Minibinder design against a RidA family protein

One phenylalanine stood out at this site on a RidA family protein from Alphaproteobacteria, because it offered our starting minibinder both a ring to lean on and a backbone hydrogen bond. Every structure and outcome we will look at was computed, so these are forecasts of binding and not laboratory findings.

The target sequence: MTITRIKSGAPWEALVGYCRAVVAPPFVFVSGTVGRNPDTGEMPADVEGQCANALTIIGRALEAAGTDFARVVRVTYYLPNRADFEPCWPQLRAAFGEHPPASTVIFADLLDPAMKIEIEVTAALKS

The 83-residue starting binder: VALRLSRRQARRAIRRALREYGVRVRSRRSRYRVDFVDGGRSSRRTQVHTVTVGGRRFLITFYSDDPDDVDPDTIPYYIVRLN

That phenylalanine was the target's Phe69, and its partner was binder Leu82. The rest of the site was largely helical, with small residues such as Ala52, Ala94 and Ala95 lying near the acidic Asp46, Glu48 and Glu98. The binder laid its strands across this surface. Each variant was made from, and compared with, the best design up to that point, which I call the parent. Mutations always refer to the binder.

1. We begin with p.Leu82Glu, which ranked far lower than the parent. Leucine had nestled against target Phe69 and Ala95, whereas the variant could not be docked with confidence. A carboxylate is costly to take out of water, and this nonpolar spot probably offered nothing in return.

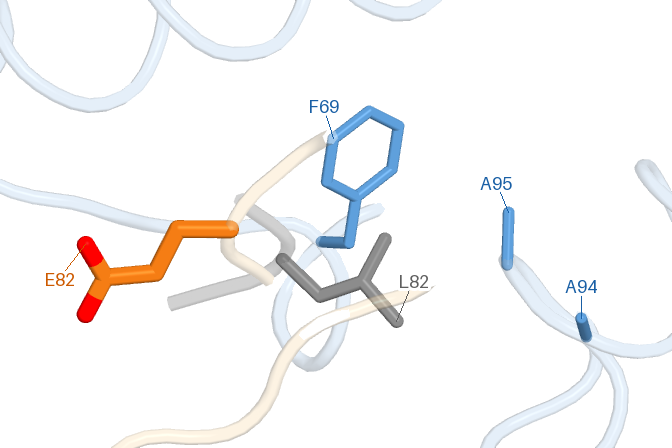
Here p.Leu82Glu is laid onto the parent's pose near target Phe69, Ala94 and Ala95, with the old side chain gray, the new one orange and target residues blue. Only one of the repeated predictions is pictured each time, with dashes for its possible hydrogen bonds; the discussion ignores those that don't recur across predictions.

2. With p.Arg31Gly, the design ranked lower. Neither residue at this loop position kept a contact with the target, yet the pose shifted, and binder Thr46 left target Glu48 while new polar contacts formed elsewhere. Glycine may have loosened the loop, but that is a guess.

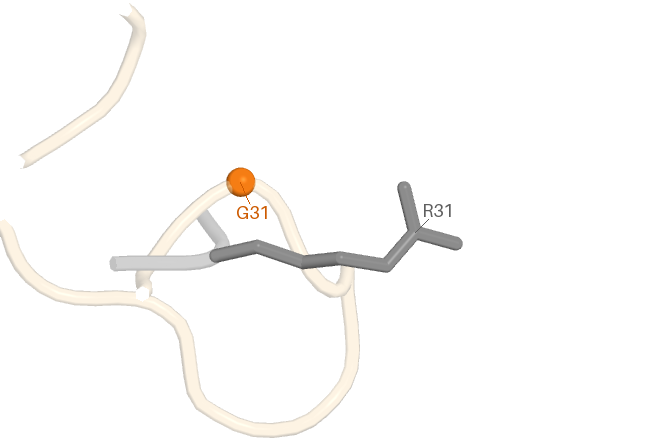
The site of p.Arg31Gly, with the parent laid onto the variant's pose and no target residue near enough to draw.

3. The combination p.Thr50Val + p.Leu59His + p.Ile79Tyr ranked far lower and gave no dependable pose. Binder Leu59 had rested on target Gln91, Ala94 and Ala95, while the other two positions only grazed the target. A polar ring might suit that patch poorly, although no mutation could be blamed individually.

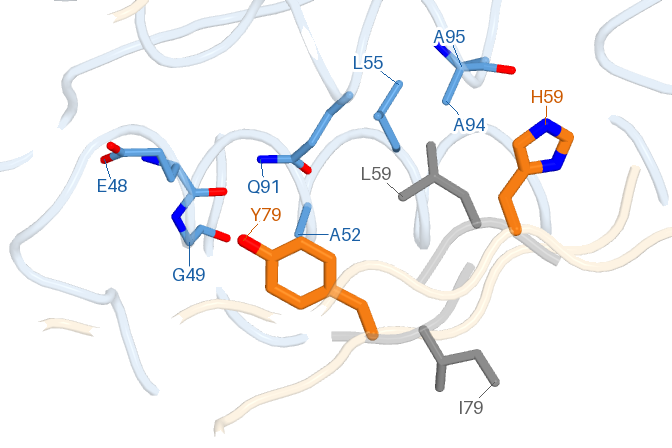
Mutations p.Leu59His + p.Ile79Tyr, laid onto the parent's pose near target Ala52, Leu55, Gln91, Ala94 and Ala95.

4. Next came p.Thr50Trp + p.Arg57Glu + p.Leu59Phe, ranking far below the parent. No reliable complex emerged. The variant brought large rings to positions beside target Ala94, and put an acid where binder Arg57 had formed a salt bridge with target Glu98. Crowding, repulsion or both could have been responsible.

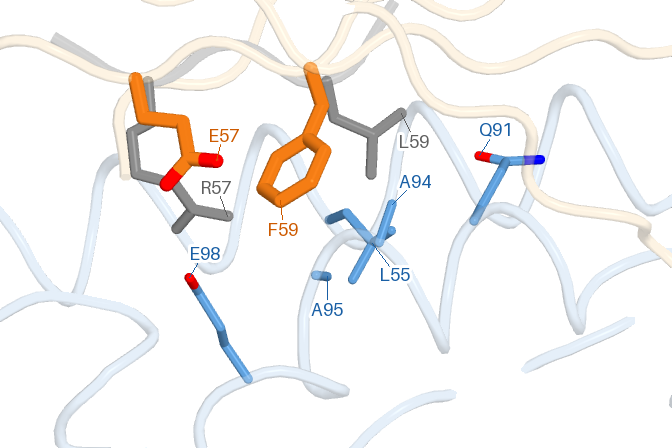
Mutations p.Leu59Phe + p.Arg57Glu, laid onto the parent's pose near target Ala94, Ala95 and Glu98.

5. For p.Arg45Gln + p.Ile79Leu + p.Leu82Phe, the ranking was much lower, and the binder's placement became uncertain. Of the residues replaced, only Leu82 had been firmly engaged, at target Phe69 and Ala95. Phenylalanine may have been too bulky there, but it was not tested alone.

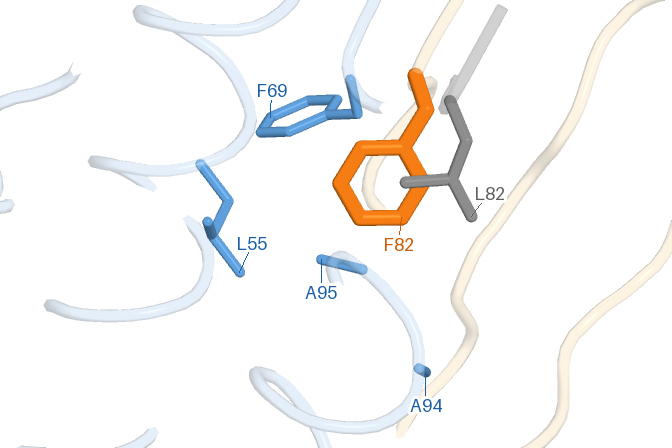
Mutation p.Leu82Phe beside target Leu55, Phe69, Ala94 and Ala95.

6. The variant p.Ser30Arg + p.Arg45Lys + p.Tyr63Arg ranked higher and became the parent. None of the old residues had held a contact. Now binder Arg63 lay against target Asp46 and formed a salt bridge with it, Lys45 brushed target Glu48, and Arg30 stayed clear. Positive charge plausibly suited this acidic edge, though the three mutations shared the result.

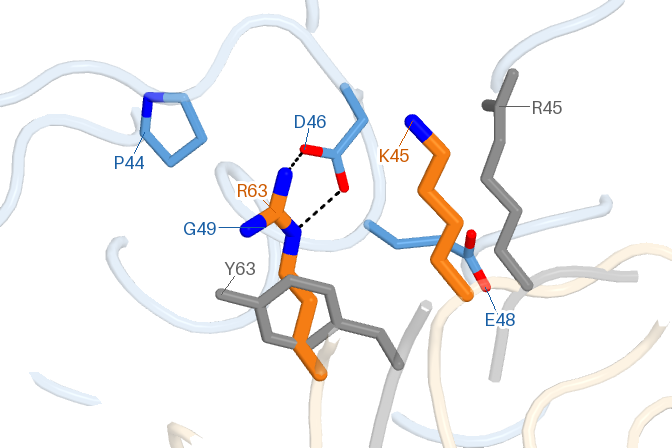
Mutations p.Tyr63Arg + p.Arg45Lys near target Pro44, Asp46, Glu48 and Gly49.

7. Making p.Tyr21Leu in the binder's first helix left the design ranked lower. Neither side chain engaged the target consistently, although binder Thr50 lost its hold on target Ala94. The contacts offered no clear explanation.

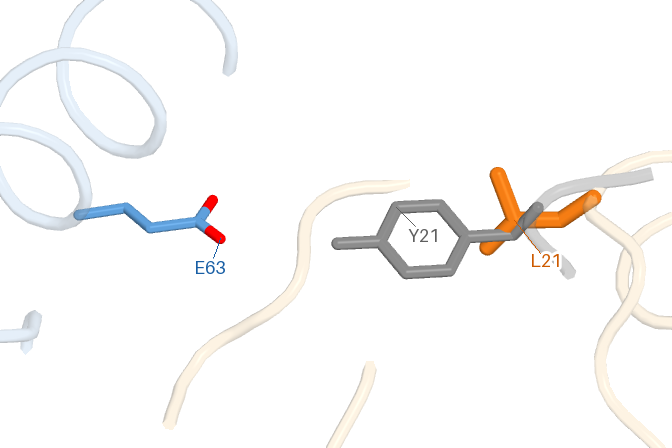
Mutation p.Tyr21Leu, shown with target Glu63.

8. When p.Leu59Tyr was tried, it ranked far lower. Leucine had sat against target Ala94; tyrosine kept that contact, reached target Leu55 and hydrogen-bonded to Gln91. But the pose shifted, breaking the salt bridge from binder Arg57 to target Glu98 and parting binder Val48 from target Pro90. The ring apparently made room for itself at its neighbors' expense.

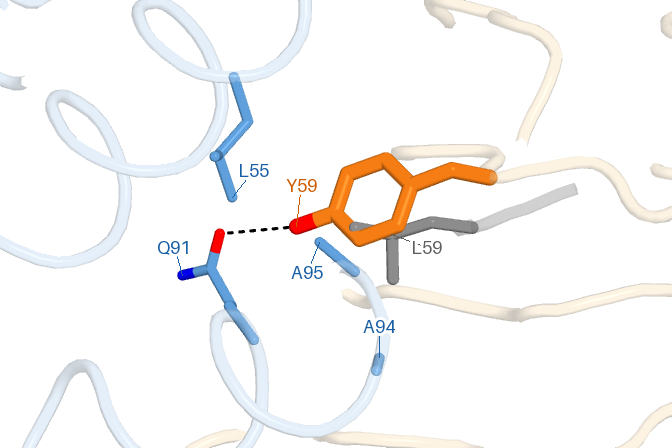
Mutation p.Leu59Tyr among target Leu55, Gln91, Ala94 and Ala95.

9. The mutation p.Val80Leu ranked about level with the parent and was not kept. Valine in this fourth-strand position touched target Leu55 and Thr56, and the longer leucine also reached Phe69. There seemed to be room for either, with no reward for the extra reach.

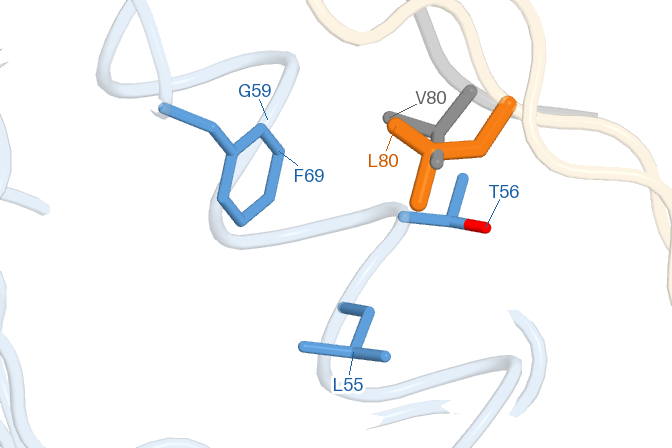
Mutation p.Val80Leu beside target Leu55, Thr56, Gly59 and Phe69.

10. On its own, p.Arg57Asp ranked far lower. Arginine had paired with target Glu98; with aspartate, no trustworthy pose was found. Trading an attraction for a repulsion was a likely cause, and would also fit variant 4.

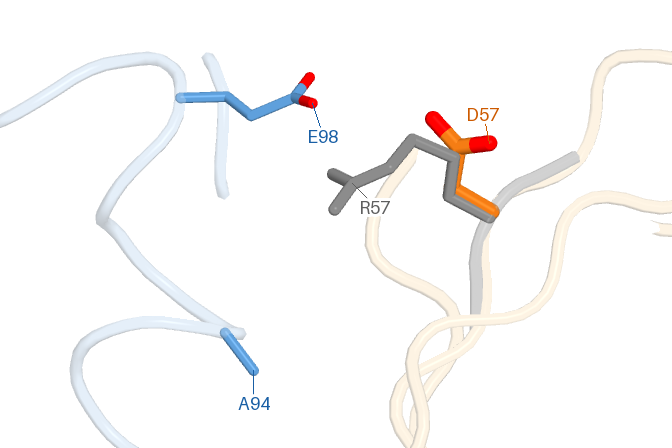
Mutation p.Arg57Asp, laid onto the parent's pose near target Ala94 and Glu98.

11. Then p.Thr50Val ranked higher, and we carried it forward. Both side chains, on the second strand, rested on target Ala94. They have nearly the same shape, but valine has a methyl in place of the hydroxyl, presumably a better match for alanine. Notice that this mutation had also been part of variant 3, whose company had evidently masked its benefit.

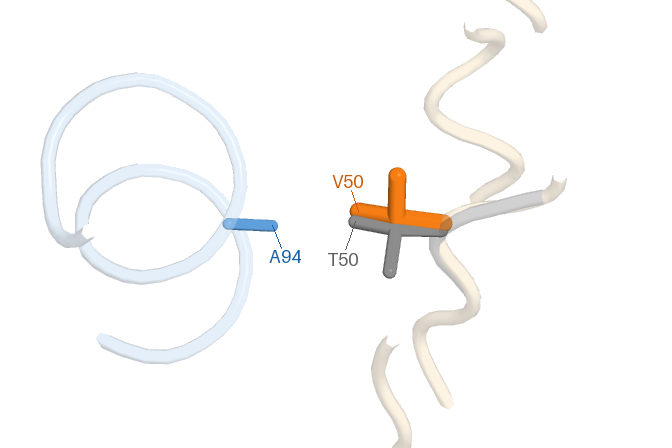
Mutation p.Thr50Val against target Ala94.

12. A far lower ranking followed p.Leu59Lys. Where leucine had met target Ala94, lysine found no lasting partner, and the binder adopted a different pose. Together with the tyrosine result, this suggested that the position needed both modest size and nonpolar character.

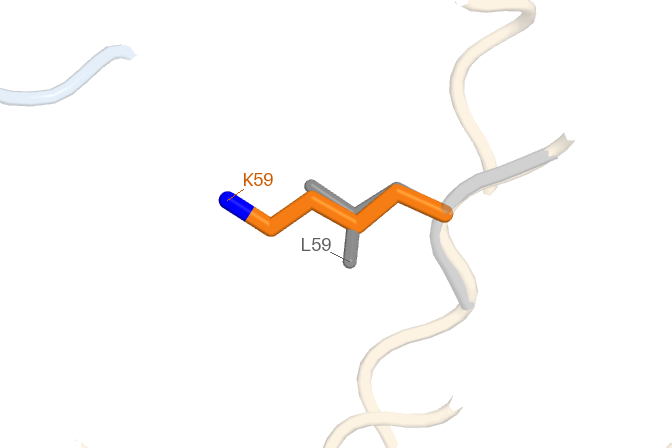
The site of p.Leu59Lys, with the parent laid onto the variant's pose and no target residue within drawing range.

13. In the first strand, p.Asp38Thr ranked lower. Aspartate had touched target Pro90 and formed a salt bridge with target Arg93; threonine preserved only the proline contact. The missing charge pair probably mattered, though binder Asp65 also came close to the like-charged target Asp46.

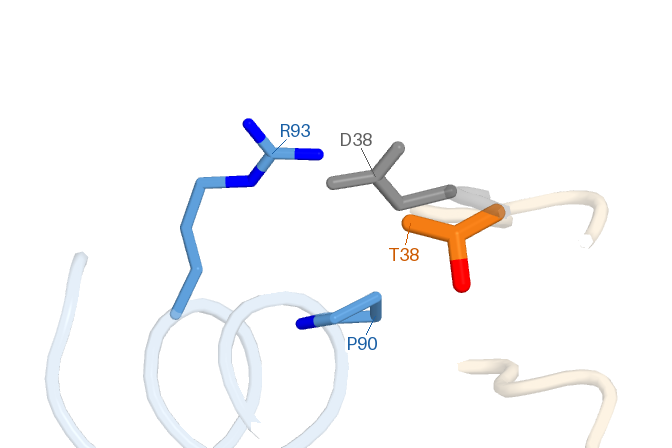
Mutation p.Asp38Thr beside target Pro90 and Arg93.

14. The variant p.Tyr78Asn ranked higher and took over as parent. Tyrosine had lain across target Gly49 and Ala52. Asparagine kept the alanine contact and hydrogen-bonded to target Asn53 and Thr56, its amide apparently suiting this polar stretch of helix. Binder Arg63 now reached target Gly49 and binder Thr61 reached Ala52, although some nonpolar contacts of binder Leu59, Val80 and Leu82 were given up.

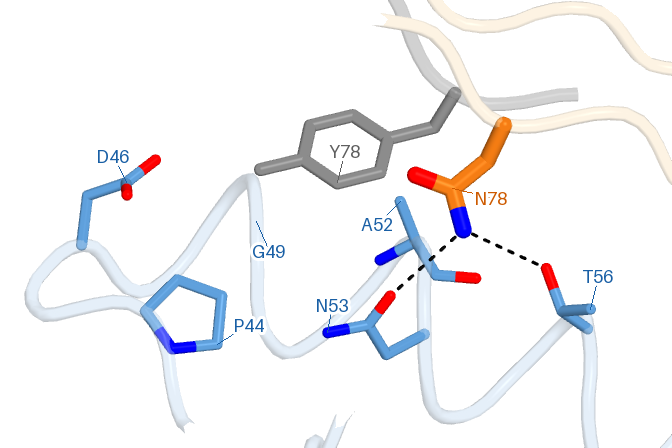
Mutation p.Tyr78Asn near target Gly49, Ala52, Asn53 and Thr56.

15. The reversion p.Arg63Tyr ranked lower. Arginine had stretched along target Asp46, Glu48 and Gly49, with its salt bridge to Asp46, while tyrosine only skimmed target Ala52 and Asn53. This isolated one mutation from variant 6 and supported a role for the positive charge.

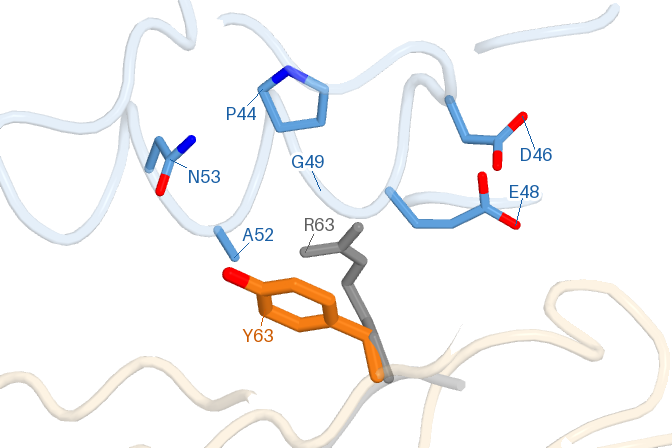
Mutation p.Arg63Tyr near target Asp46, Glu48, Gly49, Ala52 and Asn53.

16. With p.Ile79Glu, the design ranked below the parent. Both residues made only glancing contact with target Thr56, and binder Leu82 even regained target Ala95, so the interface did not account for the drop. Isoleucine favors strands and may have been supporting the binder's own fold.

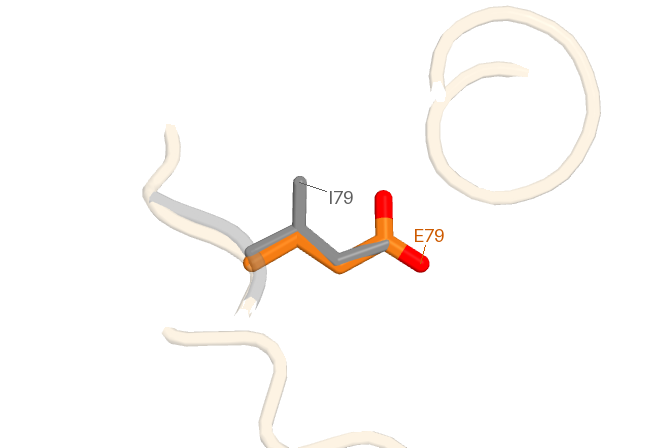
The site of p.Ile79Glu, with no target residue close enough to show.

17. Going back with p.Val50Thr gave a lower ranking. The contact with target Ala94 persisted, as in variant 11. The comparison thus agreed in both directions, suggesting that a hydroxyl was less welcome here than a methyl.

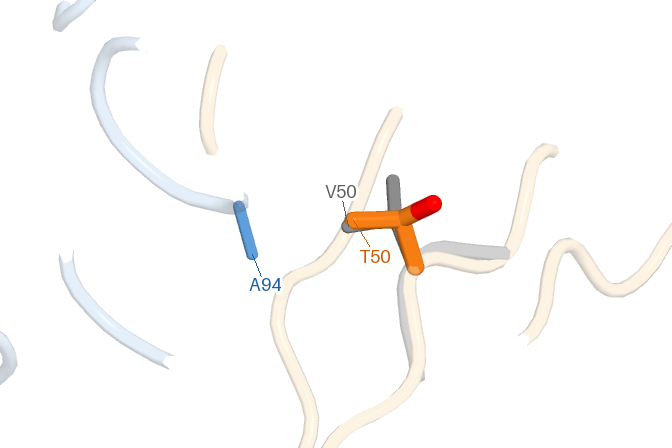
Mutation p.Val50Thr against target Ala94.

18. For p.Arg57Tyr, the ranking was far lower. Tyrosine settled on target Ala94, with the binder in another pose. Arginine had only just reached target Glu98 in this parent, so a lost salt bridge could not be the whole story. Its charge or flexibility may still have helped orient the binder.

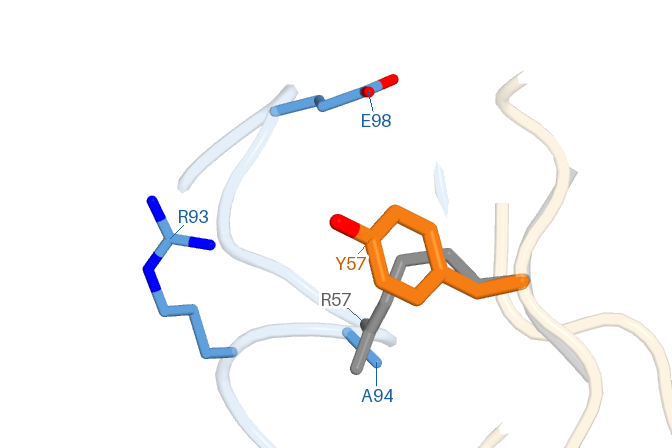
Mutation p.Arg57Tyr near target Arg93, Ala94 and Glu98, with the parent laid onto the variant's pose.

19. The set p.Val50Ile + p.Thr61His + p.Asn83Lys ranked far lower. Isoleucine stayed on target Ala94. Histidine gave up threonine's contact with target Gln91 but hydrogen-bonded to Asn53, and lysine paired with target Glu98, where asparagine had only brushed Asp68. However, the pose shifted, drawing binder Phe36 off target Arg93 and Ala94 and bringing binder Asp38 against the like-charged Glu48. That rearrangement may have outweighed the new bonds, though no single mutation could be held responsible.

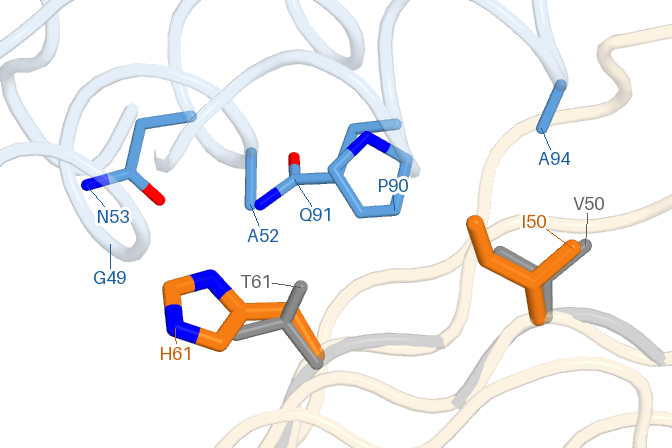
Mutations p.Thr61His + p.Val50Ile near target Gly49, Ala52, Asn53, Gln91 and Ala94, with the parent laid onto the variant's pose.

The best design overall was variant 14, carrying p.Ser30Arg + p.Arg45Lys + p.Thr50Val + p.Tyr63Arg + p.Tyr78Asn. It ranked far higher than the starting binder, and its interface was predicted with confidence.

Its sequence: VALRLSRRQARRAIRRALREYGVRVRSRRRRYRVDFVDGGRSSRKTQVHVVTVGGRRFLITFRSDDPDDVDPDTIPYNIVRLN

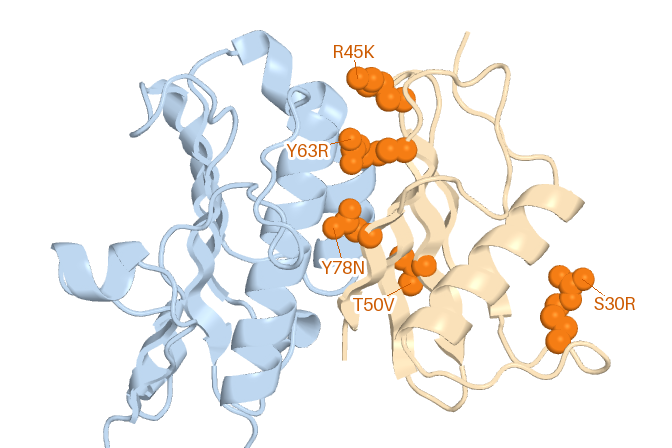
The whole final complex, with the target pale blue, the binder pale orange and the side chains that differ from the start as orange spheres.

So what did this target want? The predictions favored compact nonpolar side chains on its nonpolar patches: binder Val50 on target Ala94, Leu59 by Ala95, and Leu82 on Phe69, with its backbone hydrogen bond. Binder position 80 accepted valine or leucine. Binder Phe36, Val48 and Thr61 completed the modelled surface, meeting target Arg93, Pro90 and Gln91 respectively.

Around that core, the predictions favored matched polar groups: binder Arg63 at target Asp46, Asp38 at target Arg93, Arg57 toward target Glu98, and a small amide at position 78 for target Asn53 and Thr56.

They argued against tyrosine or lysine at binder position 59, an acid at 57, 79 or 82, and tyrosine at 57. Binder Tyr21 and Arg31 were also better left alone, despite having no regular target partner. And added contacts were no guarantee of better predicted binding, especially when the binder had to move to make them.